Minibinder mutations against a Pseudonocardiaceae SH3 domain-containing protein

Target sequence: MNKIIGSAAATLLATGLALGTGTAHADVSAQCTQVWQYQVTAYGDMTDAQSGGSFVGWAIQGDVFNVRIKGSPRYYGANVNNGKWGWVLASKLQYTGNTWCA

Starting binder: QNFLEFEGSPSTNWGPQALAAIAVAAEIVKKYGEKALKFTLRAFDKLSDKYKDLDDQKEVEKIFKEEFEKKYKKKLEEYLKNQ

Predicted structure:
């Protein structure tokens, strides 16, 4: 049937708890995932871990990097210009001011 | 020169493809200017996937130079005209 649509019932039931606000459940699944758009300000690597890790690609100055997790020392996201996901040093990123839910 | 900006954290494992890409990109930038760096690293991201099984940096450098000359040189020149 519905993989997560059964969630529809759950959403309604979820509102049964702290309702009126489209509760809880929304807080986890029904909500979109926040994305913060950054631009790469200095050339560097993309890695497969928040700290250290192995090389997976290049973060090239000027690339658009859409962040999903603001970790330390690296942020996790998608590099729009190379199509790769990974961790990029936050010190090499500048927030553009654009954010959205996806 | 800003190639030191490519260093990740000290514990990052770059491997021969990443190291070869930096070395060859430095040569290409010397010939074509800093504007070539972006295009060149993009090309090498693609080539690294193709040659990921090689574990000798100097062999990878040779391949990157050869493949770049064959597949990307004219595209770089076109790219630079639009920059």
């Amino acid at each position: 049937m519905n993989k997560i649509i059964g969630s529809a019932a759950a959403t309604l039931l979820a509102t049964g708890l702290a309702l009126g606000t489209g509760t809880a459940h929304a807080d986890v699944s029904a909500q979109c995932t926040q994305v913060w758009q950054y631009q790469v300000t200095a050339y560097g690597d993309m890695t497969d871990a928040q700290s250290g890790g192995s090389f997976v690609g290049w973060a090239i100055q000027g690339d658009v990097f859409n962040v999903r997790i603001k970790g330390s020392p690296r942020y996790y996201g998608a590099n729009v210009n190379n199509g790769k996901w990974g961790w990029v040093l936050a010190s090499k990123l500048q927030y553009t001011g654009n954010t959205w839910c996806a | 020169q800003n190639f030191l900006e490519f260093e990740g954290s000290p514990s990052t494992n770059w491997g021969p493809q990443a190291l070869a890409a930096i070395a060859v990109a430095a040569e290409i930038v010397k010939k074509y200017g800093e504007k070539a760096l972006k295009f060149t690293l993009r090309a090498f991201d693609k080539l690294s996937d193709k040659y990921k099984d090689l574990d000798d940096q100097k062999e990878v450098e040779k391949i990157f130079k050869e493949e770049f000359e064959k597949k990307y040189k004219k595209k770089l020149e076109e790219y630079l005209k639009n920059q």

All structures and binding changes here are computed predictions rather than measurements.

1. The mutant with T12S, A21W and D49Q is predicted to bind far worse than the starting binder. It has no reliable pose, so only the old contacts offer clues: binder T12 rests on target D45, binder A21 on target W58, and binder D49 grazes target K84. A tryptophan may be too bulky for the alanine's place against W58, though any of the mutations could contribute.

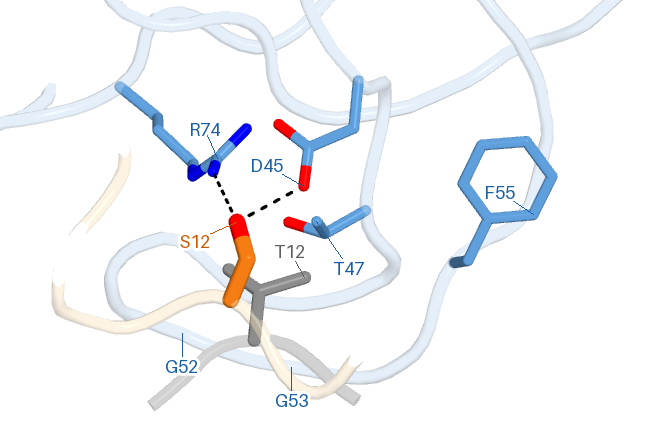
Binder T12S near target D45, T47, F55 and R74, with the old side chain gray, the new one orange and target residues blue. Here and below, any dashes link polar atoms that lie close in one sampled model; some don't hold up in repeat predictions, and the text doesn't count them.

2. Combining S9D, W14F and A25S gives better predicted binding. In the binder's loop, S9 only brushes target L89, whereas D9 packs against it and forms a salt bridge with target R74. Binder F14 stays against target D45 and F55 but lacks the tryptophan's hydrogen bond to D45 and its contact with target W58. Binder position 25 has no lasting contact either way. The new charge pair plausibly outweighs the losses, and this mutant becomes the parent sequence.

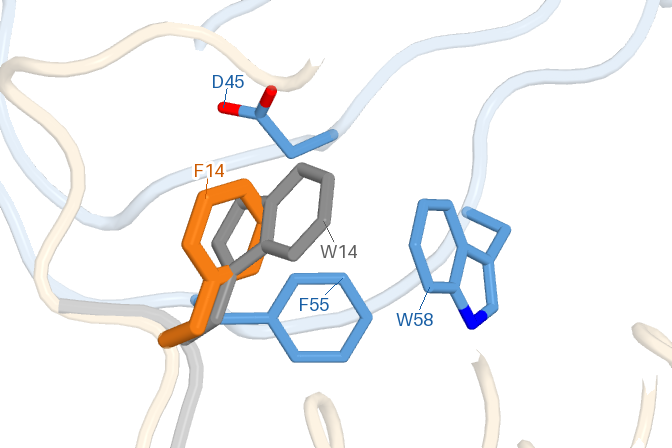
Binder W14F beside target D45, F55 and W58.

3. With Q1R, F3L and F6P, the binder is predicted to bind worse. In helix 1, binder F6 lies against target Y43 and W58, and F3 brushes Y43; neither replacement holds a contact. Binder position 1 stays free of the target. Proline removes a sizeable hydrophobic side chain and can distort a helix, making it the likeliest cause. The parent sequence stays.

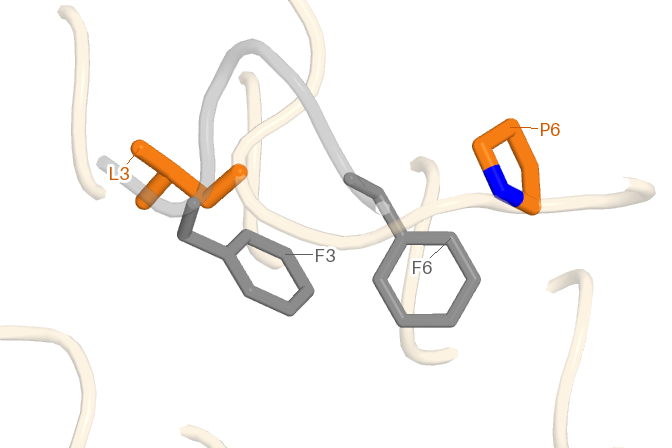
Binder F6P and F3L, with the old binder laid onto the new pose.

4. Predicted binding is far worse for T12A, F14Y and L41I together. In the parent sequence, binder T12 hydrogen bonds to target D45 and R74; alanine has no hydroxyl and only rests on target G52. Binder Y14 adds a hydrogen bond to target D45, and binder I41 contacts target W58 and I60 as leucine does. The loop also loses binder N13's contact with target S54. A disturbed loop or isoleucine's different branching in helix 3 could be responsible, and all three mutations are dropped.

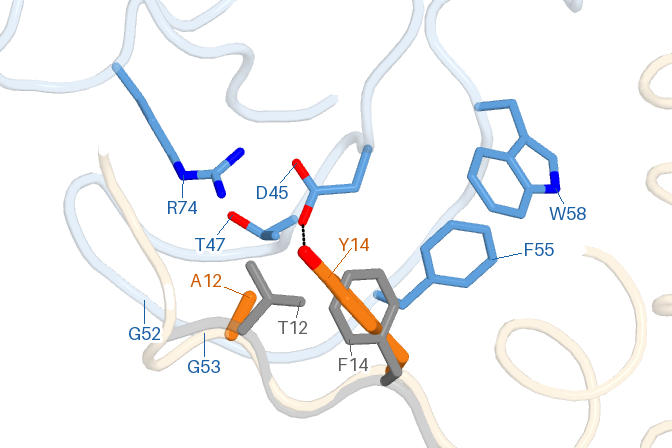
Binder T12A and F14Y among target D45, G52, F55, W58 and R74.

5. The mutant carrying Q1M, S11H and D49Y is predicted to bind worse and is set aside. Binder D49, in helix 3, forms a salt bridge with target K84 that neutral tyrosine cannot replace. Binder H11, like serine, only skims target G52, and M1 makes no lasting contact. Binder T12 also lets go of target D45 and T47. The lost charge pair is the most direct candidate for the decline.

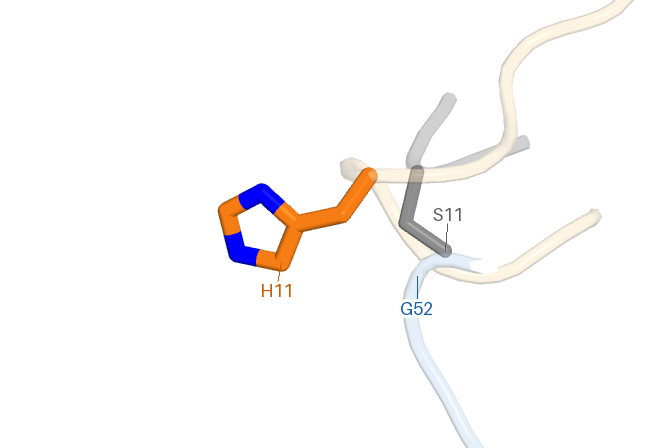
Binder S11H next to target G52.

6. F6W, D9E and L41A yield a mutant predicted to bind far worse. Binder W6 leaves target Y43 for G44 and D45, while still meeting W58. Binder E9, one carbon longer than aspartate, trades the salt bridge with target R74 for hydrogen bonds involving the backbone and a contact with target S51. Binder A41 touches target Y43 and I60 but no longer reaches W58. Less hydrophobic cover and a lost salt bridge may both matter, and the parent sequence is retained.

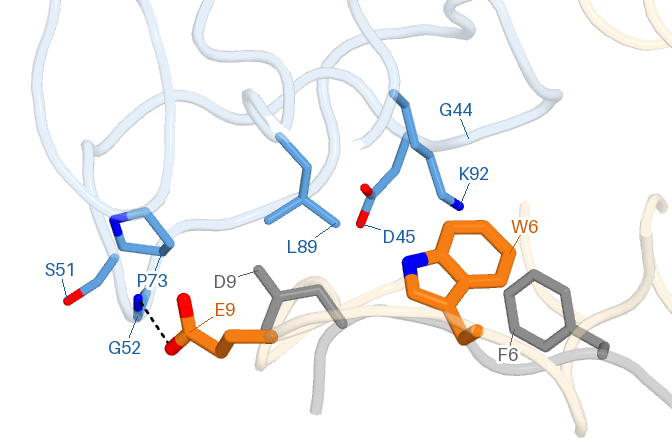
Binder D9E and F6W near target G44, D45, S51 and G52, with the old binder laid onto the new pose.

7. The binder with N13R, A21G and R42Y is predicted to bind far worse. No dependable pose emerges. In the parent sequence, binder N13 pairs its backbone with target G53 and F55 and hydrogen bonds to S54, binder A21 grazes target W58, and binder R42 forms a salt bridge with target D63. Glycine could loosen helix 2, or arginine could upset the loop, but the effects cannot be separated. Nothing is carried forward.

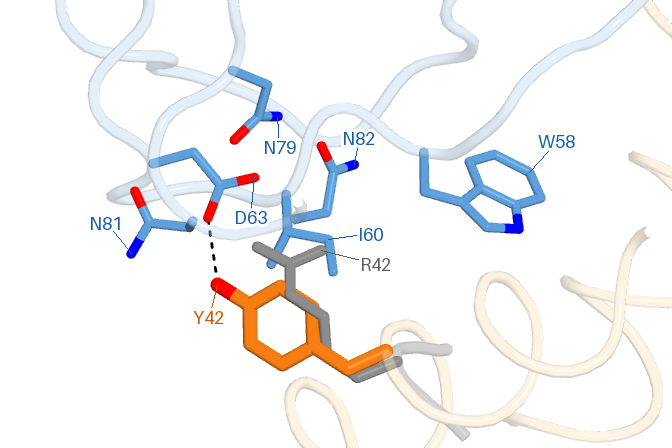
Binder R42Y near target I60, D63, N81 and N82.

8. Introducing D9E, K38Q and L41I makes predicted binding far worse, with no trustworthy pose, so the parent sequence stands. The original binder residues all engage the target: D9 pairs with R74, K38 lies on I60, and L41 covers W58 and I60. D9E and L41I each appeared in an earlier mutant that fared badly, which suggests, without proving, that side-chain length and branching matter at these positions.

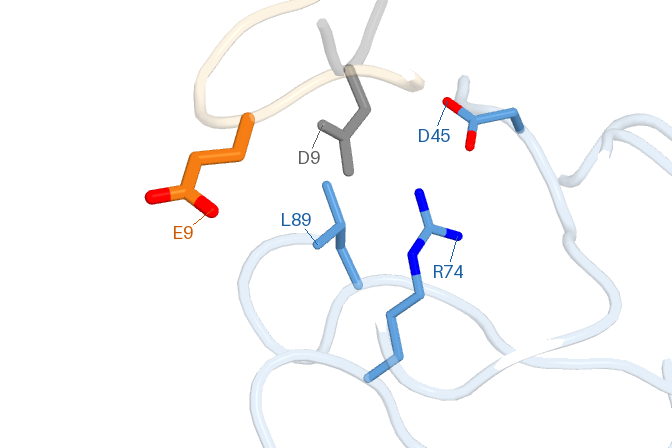
Binder D9E near target D45, R74 and L89, with the mutant laid onto the earlier design's pose.

9. N2L, F14W and K50E together are predicted to bind better, giving a new parent sequence. The restored binder W14 donates a hydrogen bond to target D45, which phenylalanine cannot do, and packs on target W58 instead of F55. Binder L2 loses a faint contact with target Y43, and position 50 has no lasting contact before or after. Binder D9 gains a hydrogen bond to the backbone of target G52, and binder A18 settles on target W58. Tryptophan is the probable contributor. Binder T12 loses its hold on target D45 and T47, so those contacts seem dispensable.

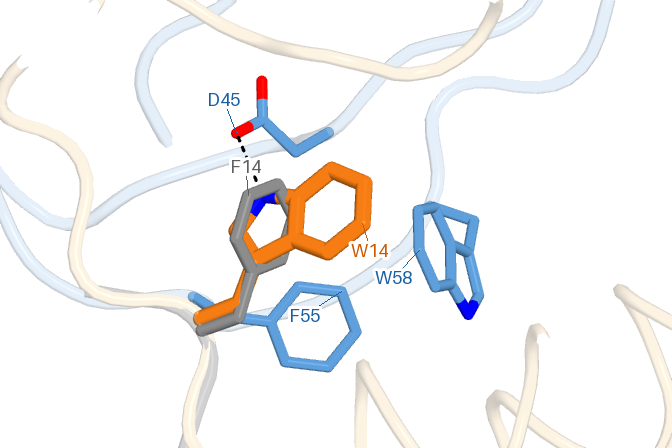
Binder F14W beside target D45, F55 and W58.

10. E5D alone is predicted to bind better and joins the parent sequence. Binder E5 only skims target Y43 and K92, while D5 hydrogen bonds to K92 through its backbone. Neighboring binder F6 gains backbone hydrogen bonds to target D45 and K92. Since the charge is unchanged, the shorter side chain may let this part of helix 1 sit more closely.

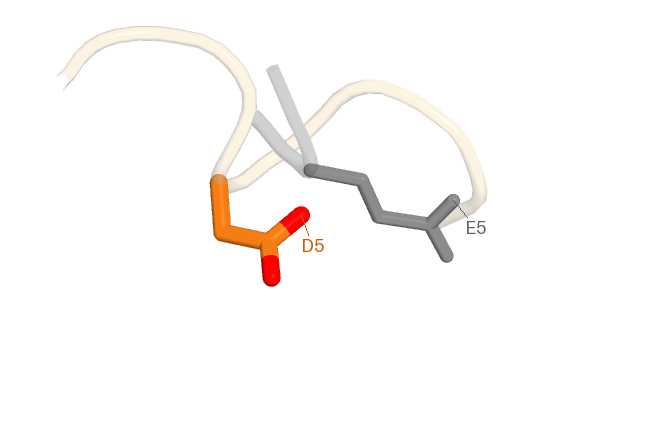
Binder E5D in close-up.

11. The single mutation A21S gives better predicted binding and is carried forward. Binder S21, in helix 2, keeps alanine's packing against target W58 and adds a hydrogen bond to it, although binder F6 loses its recent backbone bonds. Serine appears to suit the site by staying small while offering a hydroxyl to the tryptophan.

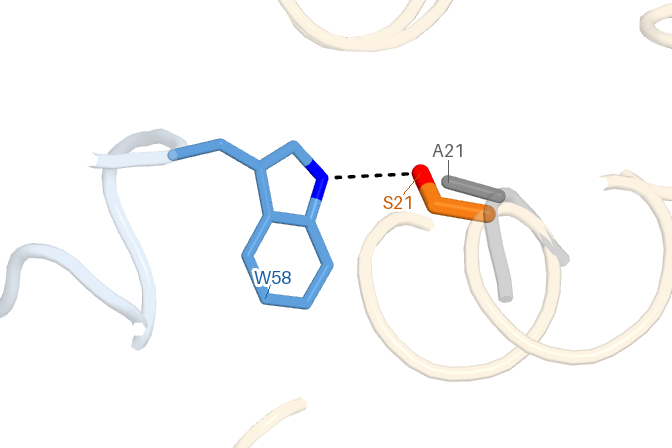
Binder A21S against target W58.

12. With R42Y alone, predicted binding is about the same. Binder Y42 replaces the salt bridge to target D63 with a hydrogen bond, stays on target I60 and adds packing against D63 and N81. The exchange seems even, suggesting that this mutation was not by itself behind the decline in mutant 7. The parent sequence keeps R42.

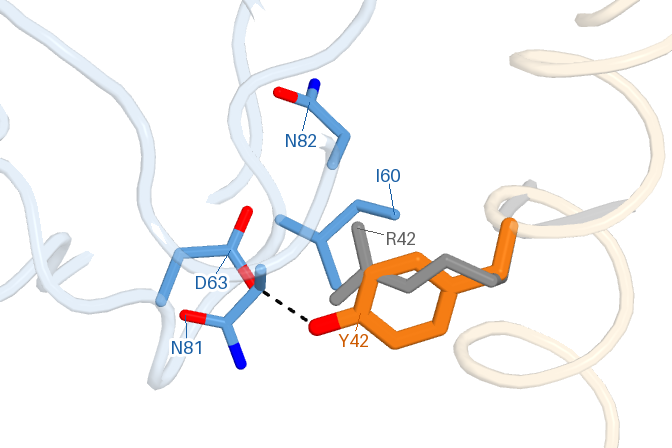
Binder R42Y among target I60, D63, N81 and N82.

13. The mutant with F6M, Q17L and A18S is predicted to bind worse and is dropped. Binder M6 moves off target Y43 toward G44, D45 and W58. In helix 2, binder L17 still meets target F55, and S18 still meets F55 and W58. Binder D5 swaps its backbone bond to target K92 for a salt bridge, while the binder's loop loses hydrogen bonds from D9 to target S51 and from N13 to target G53. Leaving Y43 or putting a hydroxyl against aromatic rings may be costly, but no single cause stands out.

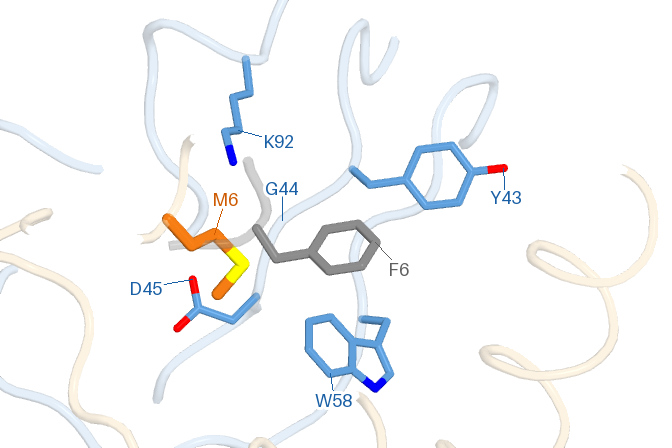
Binder F6M near target Y43, G44, D45 and W58.

14. Predicted binding is worse with G8M, N13L and Q17G, leaving the parent sequence in place. Binder L13 preserves the backbone pairing with target G53 and F55 and adds packing on G53 and S54. Binder M8 loses glycine's faint contacts, G17 cannot reach target F55 as glutamine does, and W14 loses its hydrogen bond to target D45. Removing a flexible glycine from the loop and placing one in helix 2 may unsettle both.

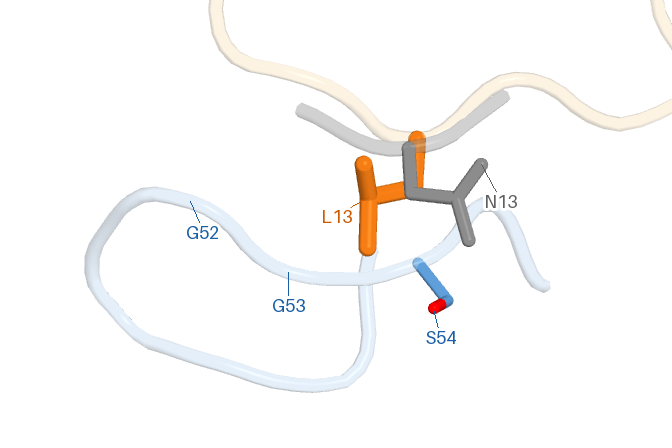
Binder N13L beside target G52, G53 and S54.

15. F6L on its own leaves predicted binding essentially unchanged. Binder L6 packs on target Y43, as phenylalanine does, and also touches W58. An aromatic ring therefore seems unnecessary here if a hydrophobic side chain still covers Y43. The parent sequence keeps F6.

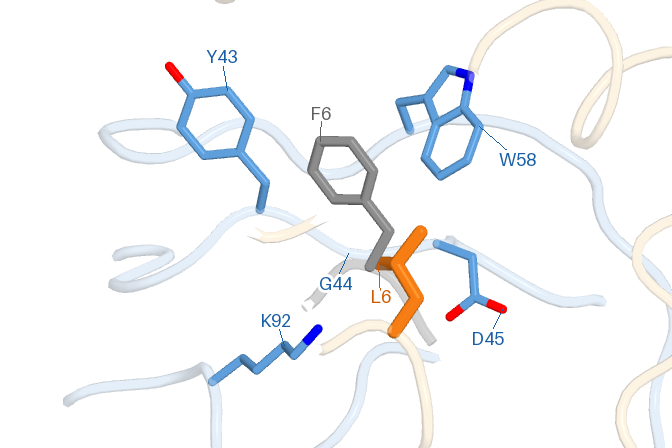
Binder F6L near target Y43 and W58.

16. Together, T12N, I22Y and L41Y are predicted to bind worse and are not kept. Binder N12 gains a hydrogen bond to target D45, where threonine makes only glancing contact. However, binder Y22 loses isoleucine's packing on target W58, and binder Y41 retains target W58 and I60 but loses Y43. The larger, more polar tyrosines probably fit this hydrophobic patch less well.

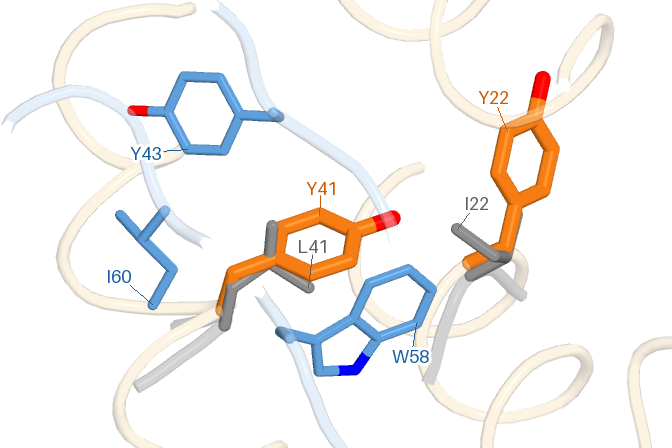
Binder L41Y and I22Y around target Y43, W58 and I60.

The best design is mutant 11, which carries N2L, E5D, S9D, A21S, A25S and K50E. It has a confidently modelled interface and is predicted to bind far better than the starting binder.

Final binder: QLFLDFEGDPSTNWGPQALASIAVSAEIVKKYGEKALKFTLRAFDKLSDEYKDLDDQKEVEKIFKEEFEKKYKKKLEEYLKNQ

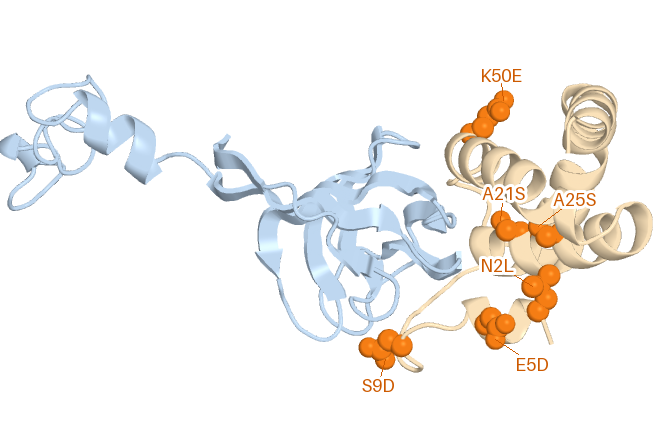
The whole final complex, with the target pale blue, the binder pale orange and side chains that differ from the start as orange spheres.

The predictions favor a binder that covers target Y43, F55, W58 and I60 with closely fitting side chains. Binder L41 spans Y43, W58 and I60, supported by I22 on W58, L37 on Y43, K38 on I60, and Q17 and A18 on F55. Phenylalanine or leucine at binder position 6 serves equally against Y43. A small serine at binder position 21 and the shorter acid, aspartate, at position 5 are the two gains shown by single mutations.

Around that patch, the predictions favor matched polar partners. In the binder's loop, W14 hydrogen bonds to target D45, D9 bonds to target S51 and G52 (having earlier paired with R74), and the N13 backbone pairs with target G53 and F55. In helix 3, binder D45 and D49 form salt bridges with target K84, and either arginine or tyrosine at binder position 42 satisfies target D63.

The predictions disfavor mutants that replace binder L41, T12 or D49, lengthen D9 to glutamate, put proline at position 6 or glycine in helix 2, or crowd target W58 with large rings at binder positions 21 and 22. These warnings are less certain, because each comes from mutations made in combination.